The starting design was a 63-residue helical minibinder directed at 7,8-dihydroneopterin aldolase from Balneolaceae.

Target sequence: METLNIKGMKFRGFHGVHAHEKKEGNDFEVDVIIDCNLSEAAKKDDLSATIDYVQIEAIAKQVMEGPSVNLIEHLALQLGSKMKEMFALLNEFEVRIRKLNPPIGTETDYTEVRMRWPR

Starting binder sequence: GELSEEEALEIVRELLNRYPPDIIYQIGLILYRRYKDSEVAKYFHSLAIMTDEQLERLKKEFQ

Folding the sequences together gives this model.
């Protein structure tokens, strides 16, 4: 199974349930992993036969730097819904969102959700 | 553009019913390039970047 991966996209956003998160923000990382056929792009060096990373980044930025939400699960669903619209008939992909240094008590590197399409 | 969403999806259905995957990929790229300025180009691009298994699942959805 071949995949196209965009990993470690970094964003600042005001998502979280706590007041200080909504006021001061958190740092996030986003991955998008797409199951697709890369053979033609690889053989021909043909941009038309692969996925446009710039559009993926633009959608991720729109969601992650958009209106504050409470849960990274909700962000992942929002992002995946927009990716599904962009990918049209190709619908097998995964979205991962990490909230870095989450305010949960114990020092923690991140919390992470992984949502896969189709759902 | 010149094609409606419904017309584009009808073309996709015909391609899935008539051709094997290696031909569908090629036609998908041709149609993607021809209609790249329209909202429906994404449907043709999808065909060009699917695996054989993904095309087979799509064919079942279109039946």
């Amino acid at each position: 199974m071949e995949t196209l991966n965009i990993k470690g996209m970094k964003f600042r956003g005001f998502h979280g349930v706590h007041a200080h998160e909504k006021k001061e923000g958190n740092d996030f990382e986003v991955d998008v992993i797409i199951d697709c056929n890369l053979s033609e792009a690889a053989k021909k060096d043909d941009l038309s036969a692969t996925i446009d990373y710039v559009q993926i980044e633009a959608i991720a930025k729109q969601v992650m730097e958009g209106p504050s939400v409470n849960l990274i699960e909700h962000l992942a669903l929002q992002l995946g819904s927009k990716m599904k619209e962009m990918f049209a008939l190709l619908n097998e992909f995964e979205v991962r969102i990490r909230k870095l240094n989450p305010p949960i008590g114990t020092e923690t590197d991140y919390t992470e959700v992984r949502m896969r399409w189709p759902r | 553009g010149e094609l409606s969403e419904e017309e584009a999806l009808e073309i996709v259905r015909e391609l899935l019913n008539r051709y094997p995957p290696d031909i569908i990929y090629q036609i998908g790229l041709i149609l993607y390039r021809r209609y790249k300025d329209s909202e429906v180009a994404k449907y043709f691009h999808s065909l060009a970047i699917m695996t054989d298994e993904q095309l087979e699942r799509l064919k079942k959805e279109f039946q």

The binder's third helix lay across two target loops, with His45 and Ser46 hydrogen-bonding to their backbones. Binder residues Val12, Tyr43, Met50 and Leu58 gathered around target Leu89, while the second helix rested against target Ser48 and Ala49. All structures and binding outcomes here were computed, and none was measured. Every swap was made in the binder, and each variant was built on and compared with the running best.

## Variant 1

For the Val12→Glu/Ile49→Glu variant, the predicted strength of binding shrank sharply. Val12 in helix 1 had touched target Leu89, and Ile49 in helix 3 had nestled against target Ala49, Ile51 and Leu90. No reliable binding arrangement emerged, plausibly because burying carboxylates against nonpolar groups is costly.

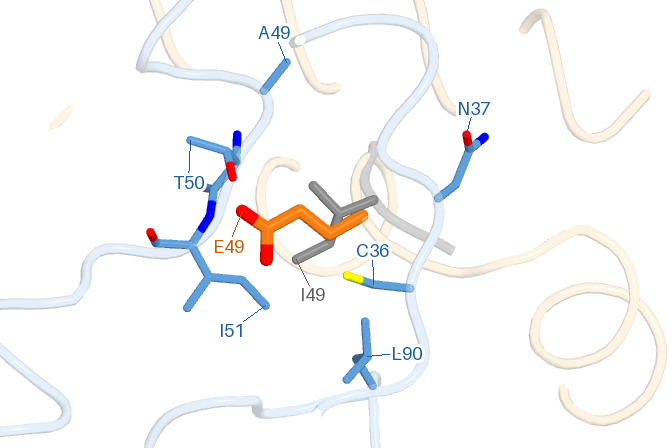
Ile49→Glu is overlaid on the earlier pose near target Ala49, Ile51 and Leu90, with the old side chain gray, the new orange and target residues blue. Each close-up shows one of several predicted models, with close polar atoms joined by dashes; the description keeps to bonds found in a majority of the models.

## Variant 2

With His45→Gly swapped in, the design ended up a weaker binder in the prediction. The histidine had hydrogen-bonded to the backbone of target Ser48 and Thr50. The variant could not be placed with confidence, but glycine has no side chain to make those bonds and may also have loosened helix 3.

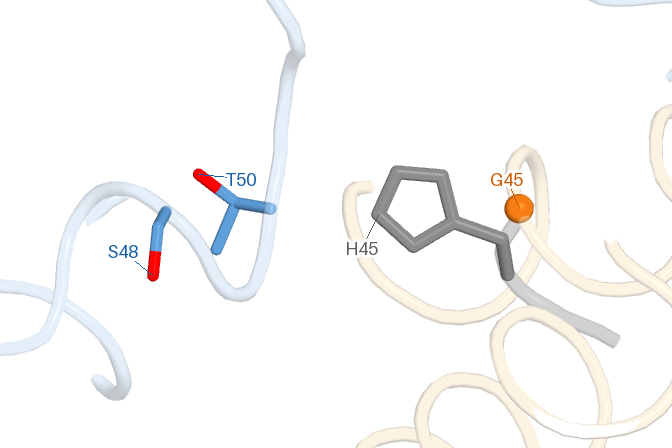
His45→Gly is shown beside target Ser48 and Thr50.

## Variant 3

What Leu29→Glu/Ser46→Asn did was reduce predicted binding. Leu29 in helix 2 had covered target Ser48 and Ala49, while Ser46 had hydrogen-bonded to the backbone of target Phe87 and Leu89. The new geometry remained uncertain, and either the added charge or the longer polar side chain could have been responsible.

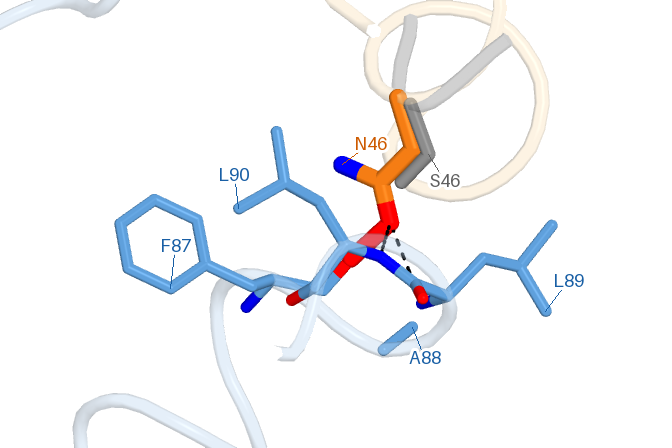
Ser46→Asn is shown with the target segment from Phe87 to Leu90.

## Variant 4

For the Tyr25→Arg/Glu53→Arg variant, the computed strength of binding grew. In helix 2, Arg25 settled against target Asn37, which tyrosine had only grazed. In helix 4, Arg53 replaced a glutamate that had no steady partner and formed a salt bridge with target Glu92, to which binder Gln54 also gained a hydrogen bond. Better charge pairing probably helped, though neither swap was tested alone. Both were carried forward.

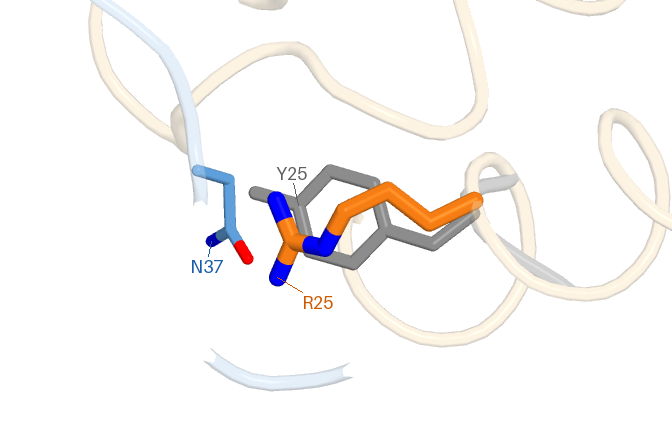
Tyr25→Arg is shown beside target Asn37.

## Variant 5

Swapping in Tyr43→Leu gave a binder predicted to be weaker. The helix 3 tyrosine had spanned target Ala88 and Leu89, whereas leucine reached only Leu89. Binder Ile49 also lost touch with target Thr50. New contacts from binder Ser46 and Leu47 apparently did not make up for the broad ring.

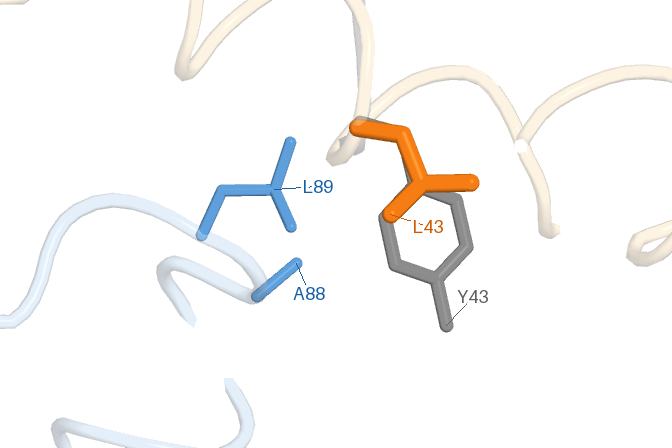
Tyr43→Leu is shown with target Ala88 and Leu89.

## Variant 6

The effect of Val12→Phe was to reduce modelled binding greatly. The new ring in helix 1 still met target Leu89, but binder Leu58 no longer did, and the links from binder Ile49 to target Thr50 and from binder Gln54 to target Glu92 disappeared. The extra bulk probably pushed neighbouring side chains out of place.

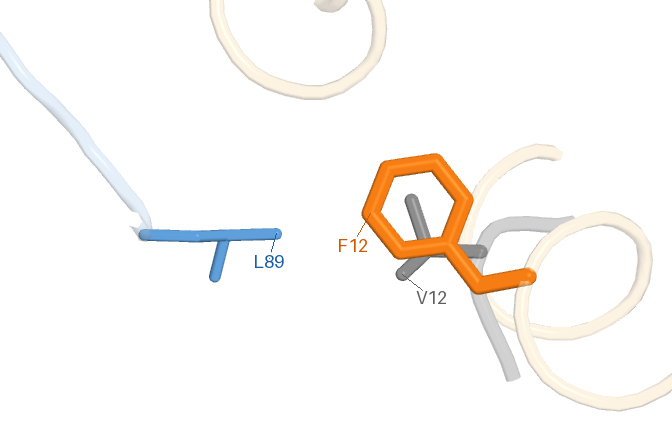
Val12→Phe is shown against target Leu89.

## Variant 7

For the Gln26→Glu/Asp37→Glu variant, predicted affinity rose. Gln26 in helix 2 had lacked a regular partner, and Glu26 just brushed target Lys44. The binder's loop position 37 made no lasting contact before or after. Attraction to the lysine may have contributed, but such sparse contacts left the gain largely unexplained. Both swaps joined the running best.

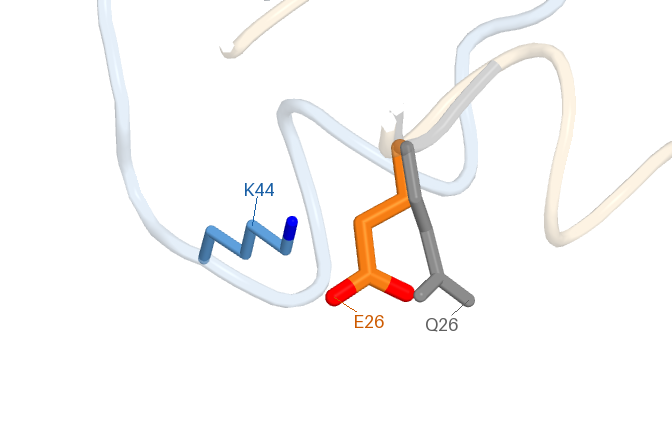
Gln26→Glu is shown near target Lys44.

## Variant 8

With Lys42→Tyr/Leu58→Asn in place, the binder came out far weaker in the calculation. Lys42 in helix 3 had leaned on target Ala88, but tyrosine only skimmed target Gln55, Met86 and Ala88. In helix 4, polar Asn58 scarcely reached target Leu89, which the leucine had helped enclose. Looser packing at either site could account for the decline.

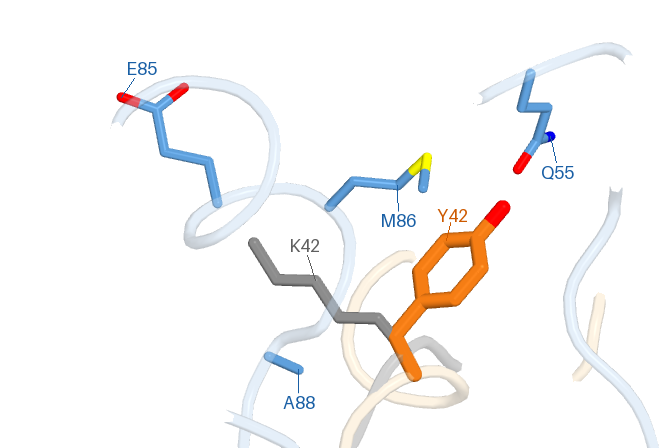
Lys42→Tyr is shown with target Gln55, Glu85, Met86 and Ala88.

## Variant 9

What Arg25→Thr/Ser46→Phe did was cut predicted binding severely. Binder position 25 exchanged contact with target Asn37 for target Glu40. Phe46 pressed against target Ile51, Met86, Phe87 and Leu90 but forfeited the serine's hydrogen bonds to the target backbone. Added nonpolar contact seemed a poor substitute, although the other swap may have shared the blame.

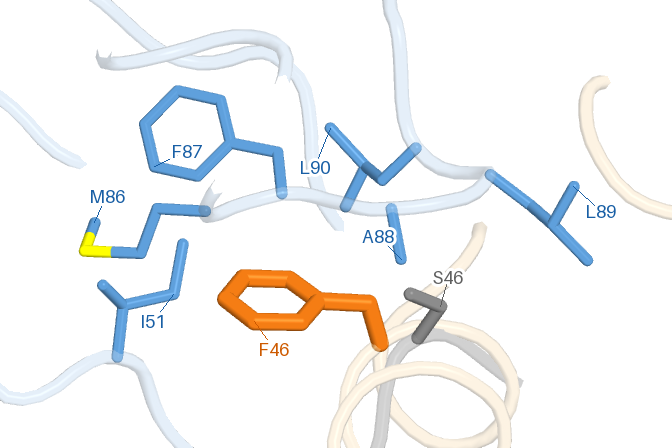
Ser46→Phe is shown among target Ile51, Met86, Phe87 and Leu90.

## Variant 10

For the Tyr32→Trp/Lys42→Arg variant, the expected strength of binding fell. Trp32 in helix 2 rested on target Ser48, as tyrosine had. Arg42 kept the contact with target Ala88 and added a hydrogen bond to the backbone of target Glu85, while binder Arg33 gained one to target Ser48. These contacts did not explain the loss.

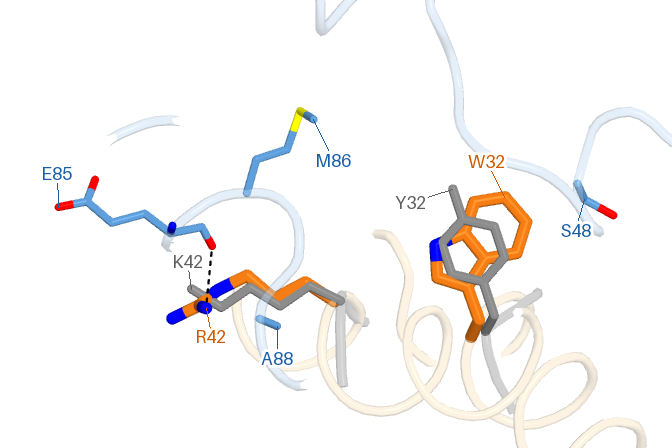
Tyr32→Trp/Lys42→Arg is shown with target Ser48, Glu85 and Ala88.

## Variant 11

Swapping in Glu26→Asp/Gln54→Asn left the binder with lower predicted affinity. Each side chain became one carbon shorter. Where Glu26 had brushed target Lys44, Asp26 sat near the like charge of target Glu40. Asn54 touched target Glu92 but lacked glutamine's hydrogen bonds to it and to the backbone of target Asp35. Repulsion and insufficient reach were both plausible costs.

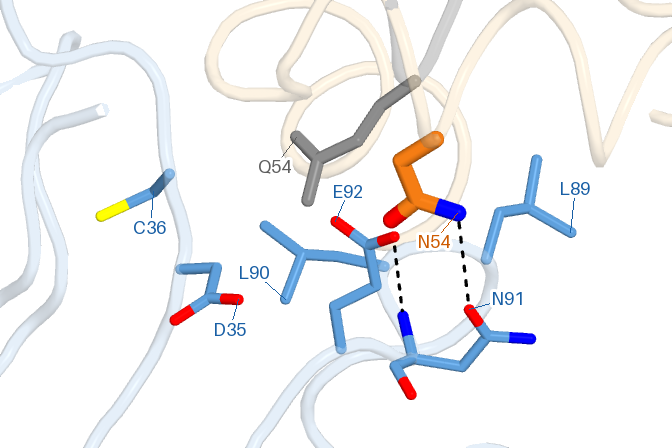
Gln54→Asn is shown with target Asp35 and Glu92.

## Variant 12

The effect of Leu29→Tyr/Gln54→Tyr was a steep drop in computed binding. Leu29 had fitted against target Ser48 and Ala49, and Gln54 had linked target Asp35 and Glu92. No dependable arrangement was found, suggesting that at least one site accommodated an aromatic ring poorly.

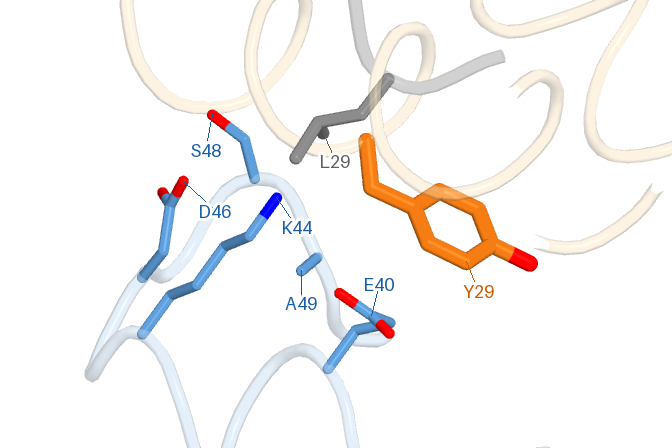
Leu29→Tyr is overlaid on the earlier pose near target Lys44, Ser48 and Ala49.

## Variant 13

For the Leu29→Ala/Arg33→Trp variant, modelled binding strength shrank. Small Ala29 retained only a glancing contact with target Ser48, and Trp33 gave up arginine's salt bridge to target Asp46 without finding another partner. Binder His45 also lost its bond to the backbone of target Ser48. Helix 2 appeared to have loosened its hold on this loop.

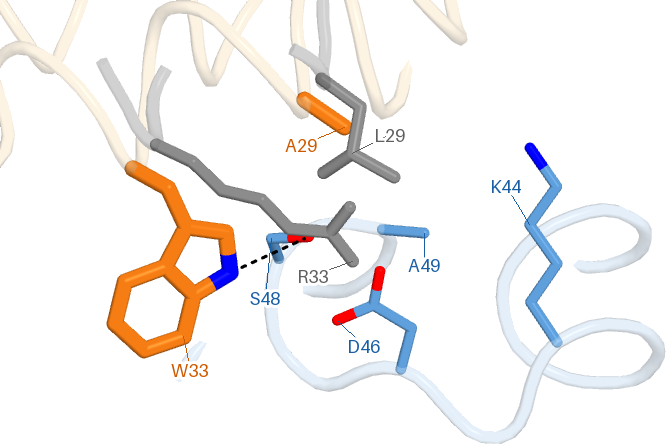
Leu29→Ala/Arg33→Trp is shown with target Asp46, Ser48 and Ala49.

## Variant 14

With Gln54→Glu swapped in, the design was predicted to be a far weaker binder. Glutamine had hydrogen-bonded to target Glu92 and the backbone of target Asp35. Glutamate has nearly the same shape, but its charged side chain cannot donate hydrogen bonds and was probably repelled by these acidic neighbours. The variant's placement was unresolved.

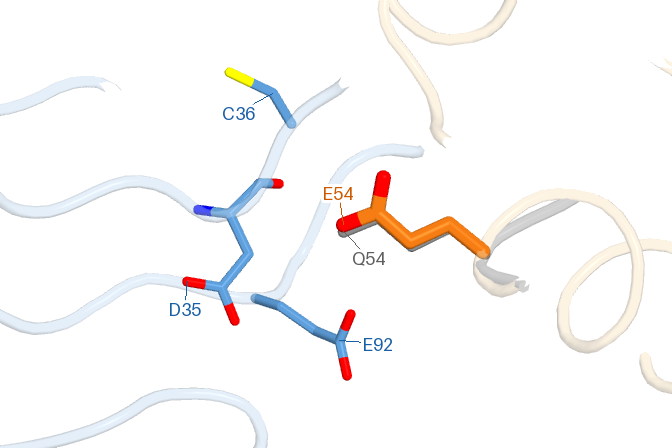
Gln54→Glu is overlaid on the earlier pose beside target Asp35, Cys36 and Glu92.

## Variant 15

What Ala48→Val did was boost predicted binding. The helix 3 alanine had made no consistent contact, whereas valine reached target Ala49, and binder Leu29 shifted from that residue to target Lys44. The added methyl groups probably filled a small gap. This swap was kept in the running best.

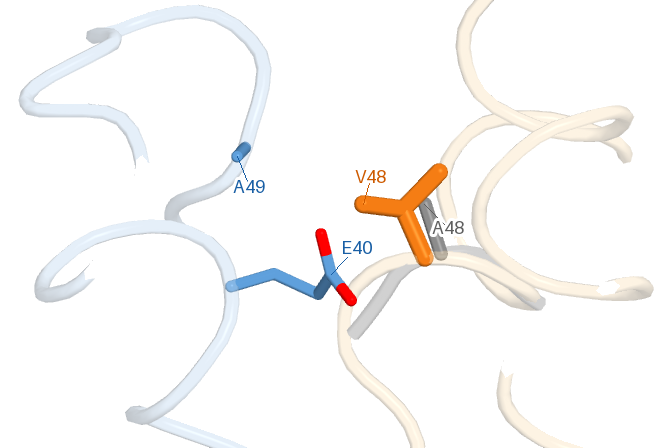
Ala48→Val is shown with target Glu40 and Ala49.

## Variant 16

For the Ile49→Ser variant, computed affinity declined. Serine preserved the backbone-to-backbone hydrogen bond with target Asn37 and the contact with target Ile51, but no longer covered target Thr50 or Leu90. Binder Ser46 also lost its bond to target Phe87. The site appeared to need hydrophobic bulk.

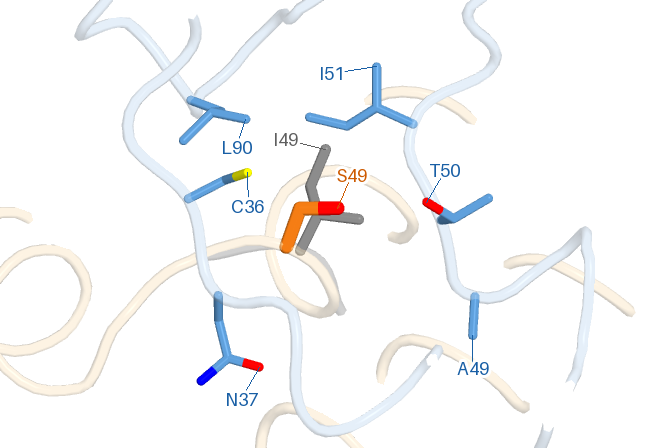
Ile49→Ser is shown among target Asn37, Thr50, Ile51 and Leu90.

## Variant 17

Swapping in Leu29→Val/Ser46→Val produced a much weaker binder in the model. Leu29 had lain against target Lys44 and Ser48, whereas the shorter valine merely grazed target Asp46. Val46 touched target Leu89 and Leu90 but had no hydroxyl to bond with the backbone, and binder Val12 parted from target Leu89. Either swap could have driven the loss.

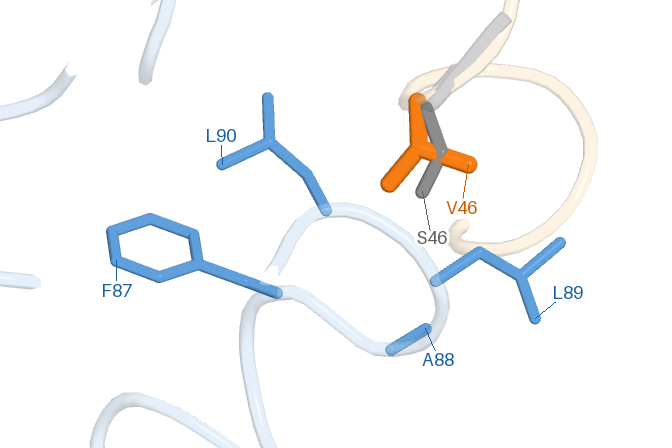
Ser46→Val is shown with the target segment from Phe87 to Leu90.

## The resulting interface

The best design overall carried Tyr25→Arg/Gln26→Glu/Asp37→Glu/Ala48→Val/Glu53→Arg and was predicted to bind far better than the start. In its confidently modelled interface, binder Glu26 formed a salt bridge with target Lys44, although it also lay near the like charge of target Glu40.

Final binder sequence: GELSEEEALEIVRELLNRYPPDIIREIGLILYRRYKESEVAKYFHSLVIMTDRQLERLKKEFQ

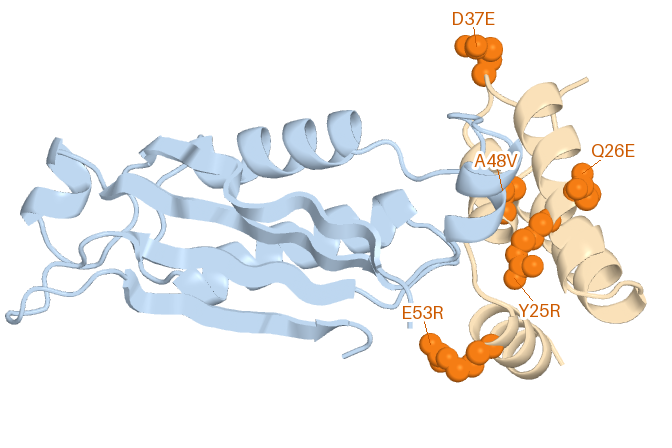
The whole complex is shown with the target pale blue, the binder pale orange and the side chains changed from the start as orange spheres.

The predictions favored a binder that enclosed target Leu89 with Val12, Tyr43, Met50 and Leu58, and met the region around target Ala49 with well-sized aliphatic side chains at positions 29, 48 and 49. They also favored hydrogen bonds to the target backbone from His45, a small Ser46 and a full-length, neutral Gln54. Around this core, the preferred design paired arginines at 33, 53 and 57 with target Asp46 or Glu92, and set Arg25 against target Asn37 and Glu40.

Single swaps argued against an aromatic ring at binder position 12, smaller side chains at 43, 45 and 49, and negative charge at 54. Paired swaps suggested, less directly, keeping Leu29 and Ser46 and avoiding charge within the nonpolar patches.